The target was a bacterial antibiotic biosynthesis monooxygenase.

Target sequence: MTGAAPARFYLSGRLLCASSDEAEIVARHLTEHICLSRAESGCLSFEVTQEGDPLVWRVEECFTDRAAFELHQTRARASDWGRATSAIARVYESWEAQAEDPGAEISG

Starting nanobody, numbered sequentially along the chain: EVQLVESGGGLVQAGESLRLSCAASGSDISNYRVGWYRQPPGKQREGVAAILFSGLRIYAESVKGRFAISKANAKNTVYLQMNSLRPEDTAVYYCKVSDSLGDYWGQGTQVTVSS

All structures and outcomes described here were computed, not measured.

## Round 1: L56F and I58F

With L56F and I58F in the nanobody's CDR2, predicted affinity fell sharply. L56 had touched target A99, while I58 lay against target Y10, W95, A97 and A99. The variant could not be placed reliably, perhaps because the rings crowded a surface suited to aliphatic side chains. The starting design remained the reference.

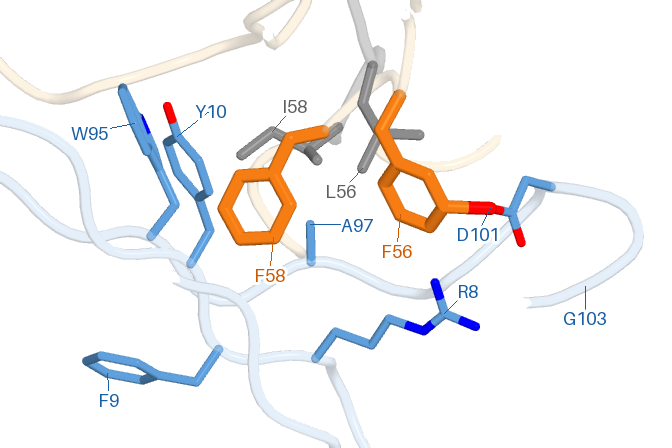
L56F and I58F near target Y10, W95 and A97, with old side chains gray, new ones orange and target residues blue. Each close-up shows one of several predicted models, with close polar atoms joined by dashes; some don't hold up in repeat predictions, and the text doesn't count them.

## Round 2: L52D and L101Y

L52D in CDR2 and L101Y in CDR3 made a much poorer predicted binder, with no dependable pose. L52 had rested against target Y10, and L101 only grazed target R14 and D53. Putting a carboxylate in place of a hydrophobic contact may have been costly.

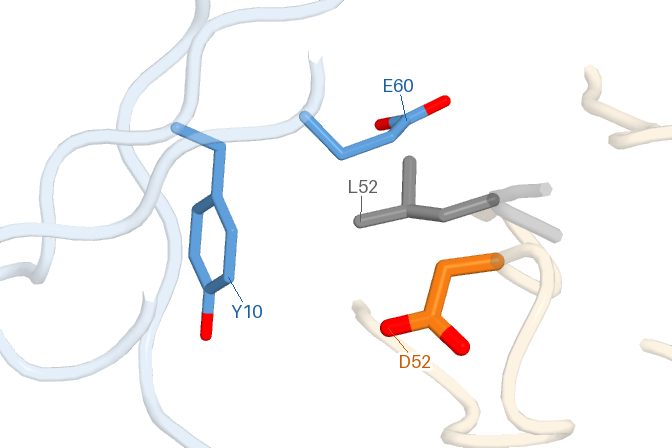
L52D beside target Y10 and E60.

## Round 3: R57H and I58H

The CDR2 pair R57H and I58H came out far behind in the prediction. R57 had made a backbone hydrogen bond with target E100 and reached the backbone of target A104. The new binding mode was uncertain, but a polar imidazole seemed a poor replacement for I58 against target Y10 and W95.

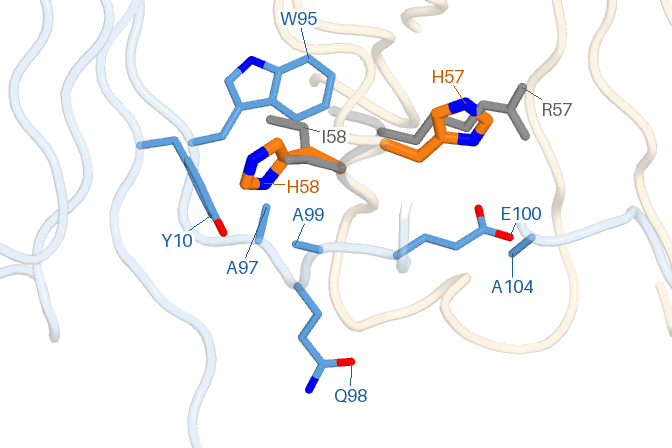
R57H and I58H, laid onto the reference pose, near target Y10, W95 and E100.

## Round 4: D99N and L101Y

Computed binding went up with D99N and L101Y in CDR3. N99 retained the backbone hydrogen bond to target R14. Y101 settled against target D53, which leucine had hardly reached, and binder S100 gained a hydrogen bond to target E51. Both substitutions entered the reference, and the tyrosine's acceptability here cast suspicion on L52D in round 2.

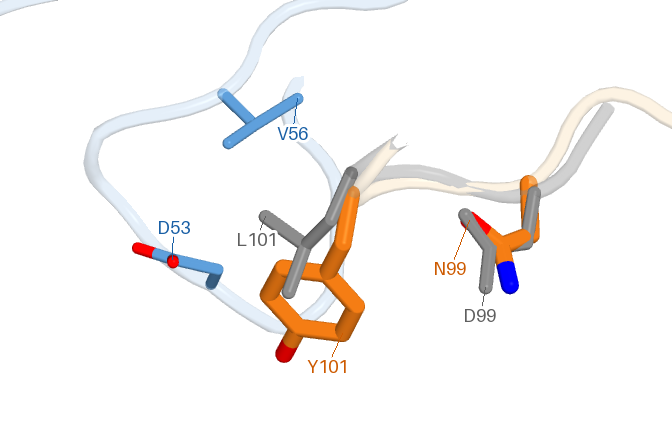
L101Y and D99N with target D53 and V56.

## Round 5: Y59I and Y101G

Y59I in CDR2 with Y101G was expected to reduce affinity. Isoleucine kept the backbone pairing with target Q98 but lost tyrosine's hydrogen bond to target E100, and glycine abandoned target D53. The R57 salt bridge to target E100 and the S100 bond to target E51 also disappeared. New hydrogen bonds from binder E61 and K64 to target Q98 apparently did not compensate.

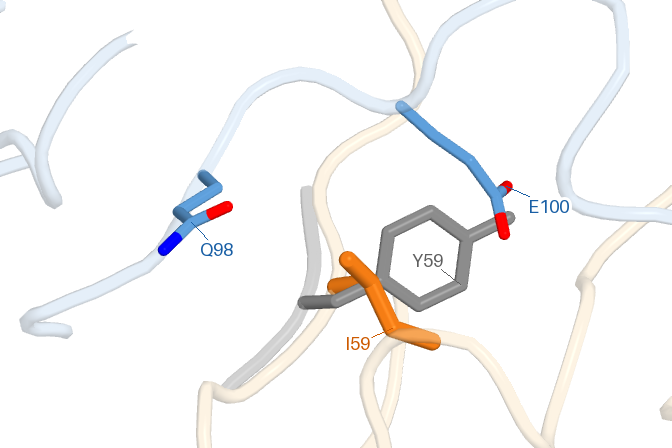
Y59I beside target Q98 and E100.

## Round 6: R57Y and D103G

Predicted affinity dropped steeply with R57Y and the CDR3 substitution D103G, and no convincing complex emerged. Each removed a salt bridge, R57's to target E100 and D103's to target R14, so either could have been responsible.

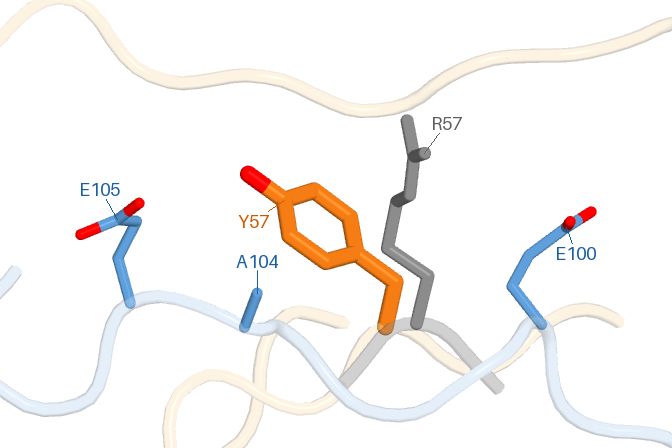
R57Y near target E100, A104 and E105.

## Round 7: F53W and N99D

F53W in CDR2, with the reversion N99D, came out ahead in the prediction. Phenylalanine had covered target R58 and E60; the larger indole kept those contacts and extended to target G13 and R14. D99 bonded to R14 through the backbone, as N99 had, and binder S100 and G102 gained backbone bonds to the same arginine. Broader coverage plausibly helped, and this pair became part of the reference.

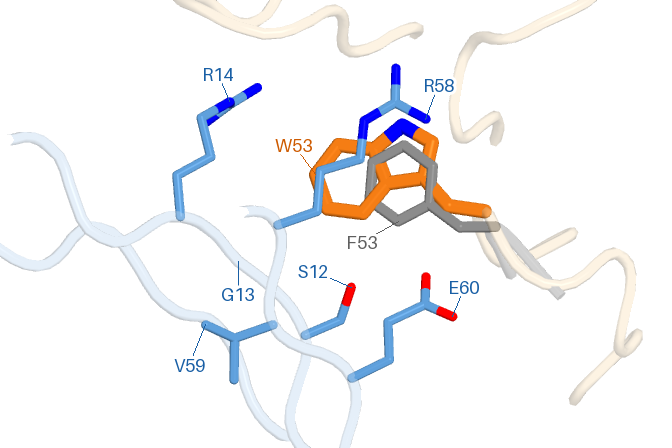
F53W among target G13, R14, R58 and E60.

## Round 8: R33A and W53F

R33A in CDR1 with W53F sent computed binding far down. Although close to the like-charged target R14, R33 had hydrogen-bonded to target S12 and formed a salt bridge with target E93; alanine made no lasting contact. Phenylalanine withdrew from target G13 and R14, and G102 lost its bond to R14. Since earlier references had managed with F53, the missing arginine probably mattered considerably.

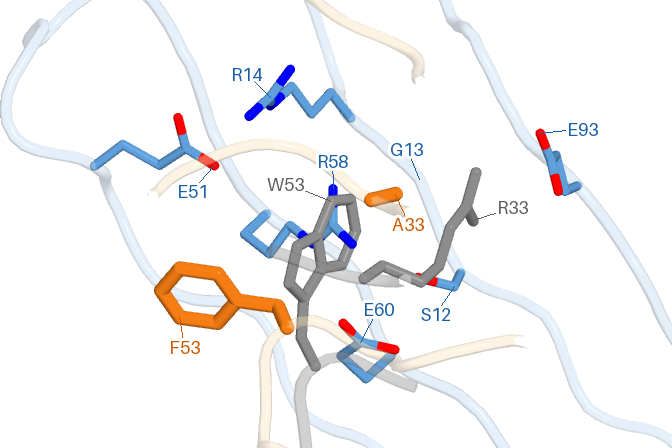
R33A and W53F with target S12, R14, R58, E60 and E93.

## Round 9: I58M and Y101L

I58M and Y101L gave a far poorer predicted binder that could not be positioned with confidence. Y101L undid the ring's contact with target D53, though the starting design had tolerated leucine. Methionine's failure to stand in for I58 would suggest that the patch around target Y10 and W95 needed a particular shape as well as hydrophobicity.

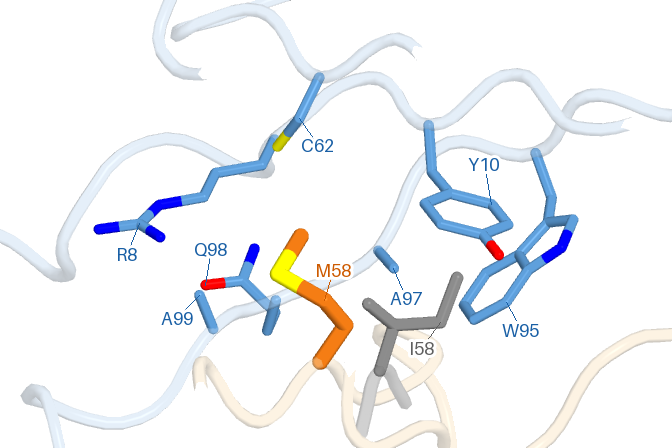
I58M against target Y10, W95 and A97.

## Round 10: R57N and D103M

R57N with D103M was expected to reduce affinity greatly. As in round 6, the charges that paired with target E100 and R14 were removed together, and the pose became unreliable. Their contributions remained entangled.

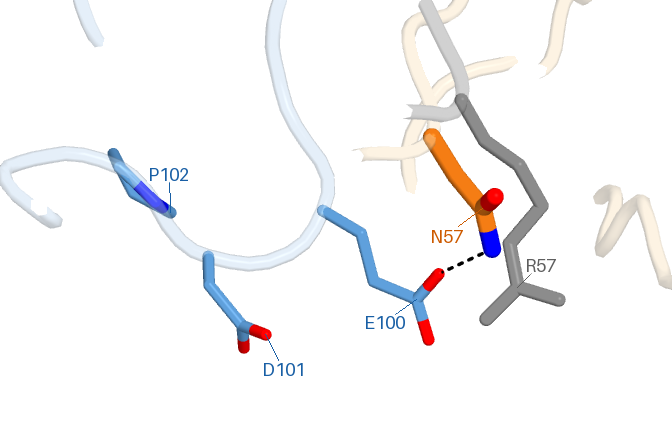
R57N near target E100, D101 and P102.

## Round 11: R57Y and Y101V

R57Y with Y101V left predicted affinity about level, and the reference stayed. Y57 kept the backbone bond to target E100 without the salt bridge, while V101 left target D53 and merely brushed target R14 and V56. Arginine 57 thus looked dispensable, pointing to D103 in rounds 6 and 10.

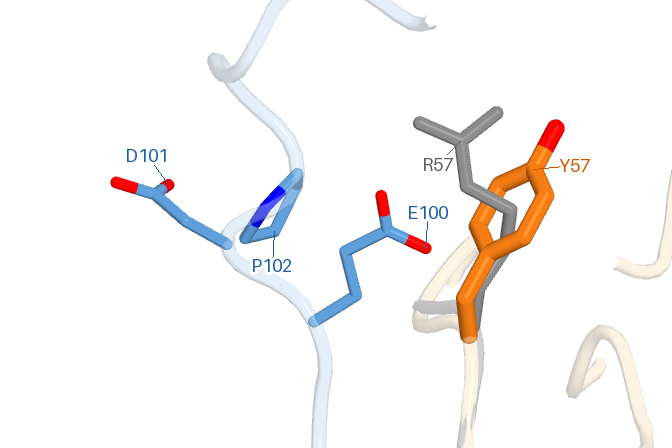
R57Y near target E100, D101 and P102.

## Round 12: W53K and G102W

Computed binding plunged with W53K and the CDR3 substitution G102W, leaving no trustworthy pose. Lysine would bring positive charge to where the indole had covered target R14 and R58. Tryptophan may also have crowded the spot where G102's backbone bonded to R14.

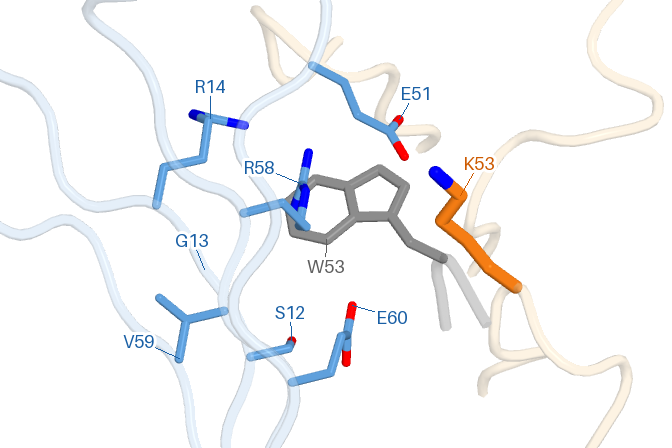
W53K among target R14, R58 and E60.

## Round 13: N31W and D103E

N31W in CDR1 with D103E finished far behind in the prediction, and the complex was poorly defined. N31 had only skimmed target R58, so tryptophan may not have fitted. Glutamate preserved D103's charge, but its extra length could have upset the salt bridge to target R14.

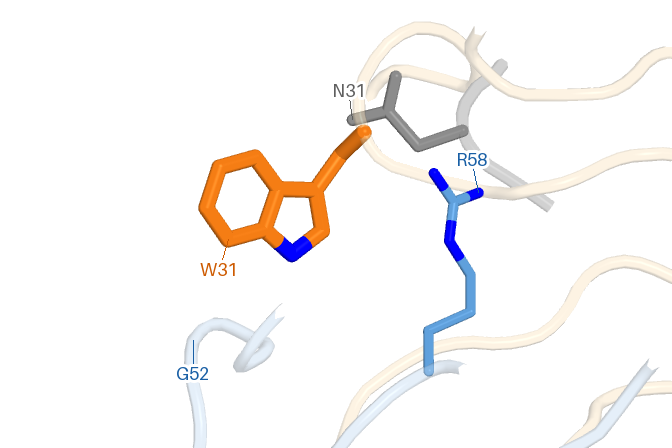
N31W beside target G52 and R58.

## Round 14: R57H and Y101Q

With R57H and Y101Q, computed binding was essentially unchanged, so neither was retained. H57 preserved only the backbone bond to target E100, and Q101 made glancing contact with target R14 and D53. Both positions again seemed permissive, making I58H the likelier problem in round 3.

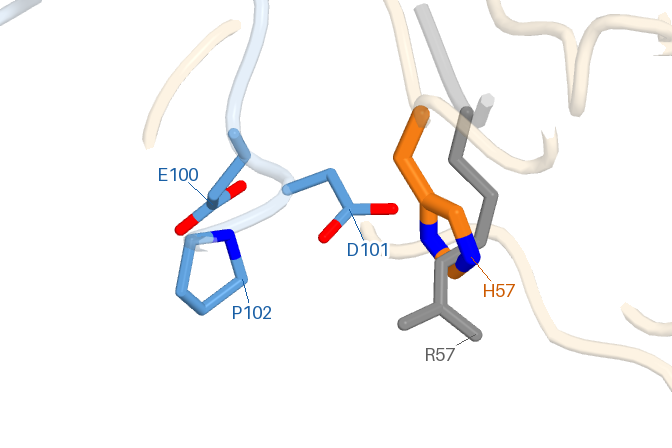
R57H near target E100, D101 and P102.

## Round 15: A50L and W53S

A50L and W53S, both in CDR2, lowered predicted affinity drastically and gave no credible pose. A50 had sat against target W95, where leucine may have been too large. Serine could hardly replace the indole's spread across target G13, R14, R58 and E60.

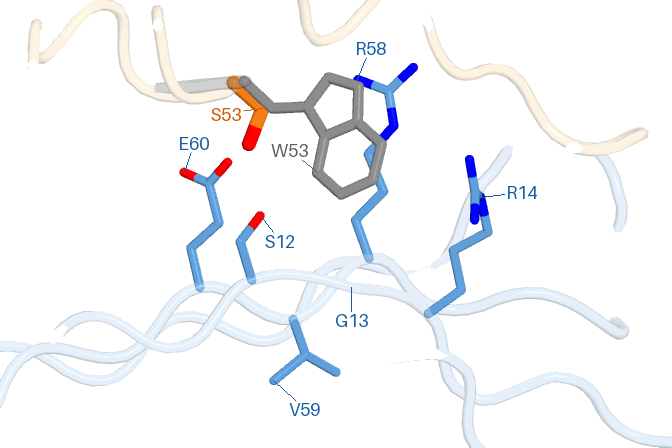
W53S, laid onto the reference pose, near target R14, R58 and E60.

## Round 16: K96S and Y101F

The CDR3 pair K96S and Y101F was a much poorer predicted binder, with an uncertain placement. Phenylalanine kept the ring that had met target D53, and more radical changes there had been tolerated. Losing K96's salt bridge to target E93 was the more probable cause.

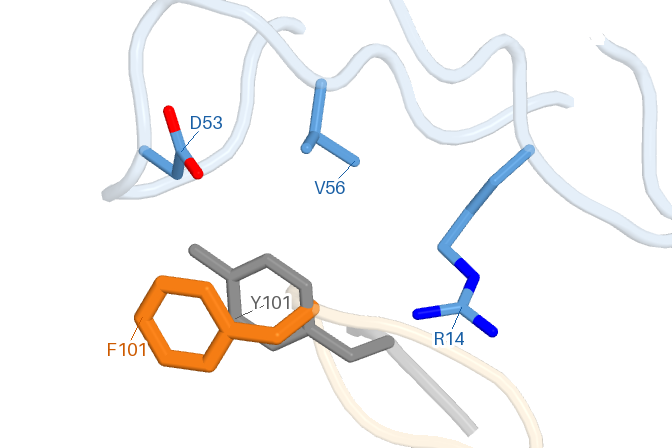
Y101F near target R14, D53 and V56.

## Round 17: S54Q and I58Q

Computed binding went down heavily with S54Q and I58Q in CDR2, and the model found no secure pose. S54 had bonded to target E60 through both backbone and hydroxyl, a geometry glutamine might not reproduce. I58Q meanwhile put a polar amide on the hydrophobic patch at target Y10 and W95.

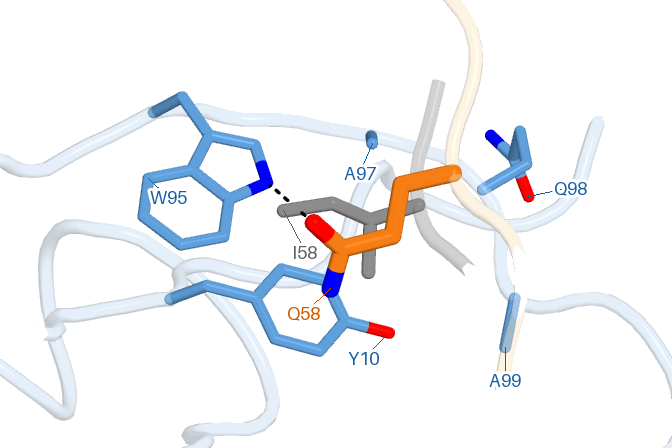
I58Q against target Y10, W95 and A97.

## Round 18: L56V and S100D

Predicted affinity rose with L56V in CDR2 and S100D in CDR3. Valine drew back from target Y10 and A99, which leucine had contacted. D100 kept the backbone bond to target R14, traded serine's hydrogen bond to target E51 for a salt bridge with target R58, and leaned against target V56. The new charge pair was the more evident explanation, though untested alone. Both were carried into the reference.

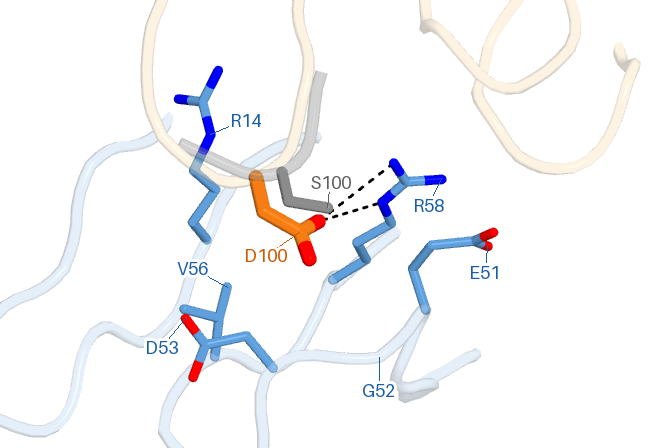
S100D with target R14, E51, V56 and R58.

## Round 19: W53H and D100W

W53H with D100W fell far behind in the prediction and lacked a reliable pose. Histidine offered less surface to target G13, R14, R58 and E60, while tryptophan at 100 replaced the carboxylate paired with target R58 with a bulky neutral ring.

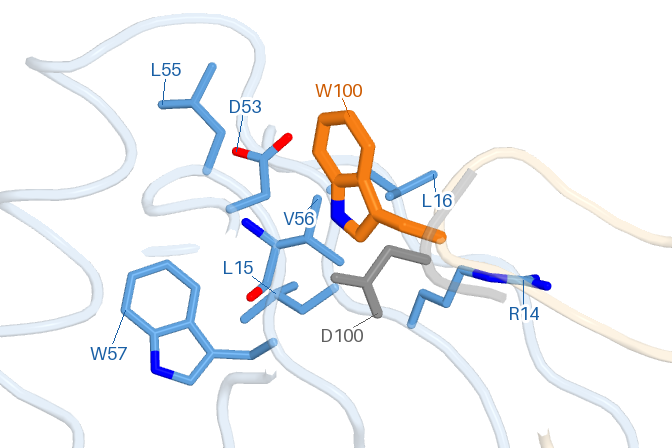
D100W, laid onto the reference pose, near target R14, D53 and V56.

## What the predictions favored

The best design was the round 18 reference, carrying F53W, L56V, S100D and L101Y. It was a far better predicted binder than the start, with a confidently modelled interface.

Final sequence: EVQLVESGGGLVQAGESLRLSCAASGSDISNYRVGWYRQPPGKQREGVAAILWSGVRIYAESVKGRFAISKANAKNTVYLQMNSLRPEDTAVYYCKVSDDYGDYWGQGTQVTVSS

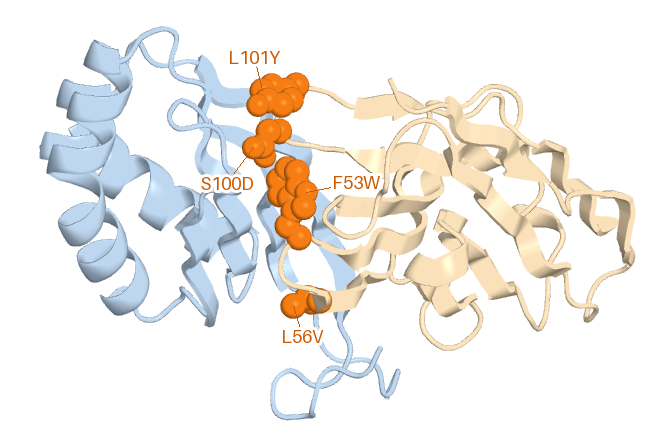
The whole final complex, with the target pale blue, the binder pale orange and side chains that differ from the start as orange spheres.

Because substitutions came in pairs, individual preferences remained inferences. Around target R14 and R58, the predictions favored a broad aromatic at binder 53, aspartates at 100 and 103, and glycine at 102 within a CDR3 backbone that hydrogen-bonded to R14. Target E93 favored the positive charges of binder R33 and K96, and target E60 the small hydrogen-bonding S54. The patch at target Y10, W95 and A97 favored binder I58, with a small A50 against W95 and a hydrophobic L52 nearby. Binder Y59 paired with the backbone of target Q98.

Binder positions 57, 99 and 101 allowed more variety, although the best design kept tyrosine at 101 against target D53. The changes to avoid, on these predictions, were replacing I58, shrinking W53, adding bulk at close contacts, and disturbing the salt bridges to target R14, R58 and E93.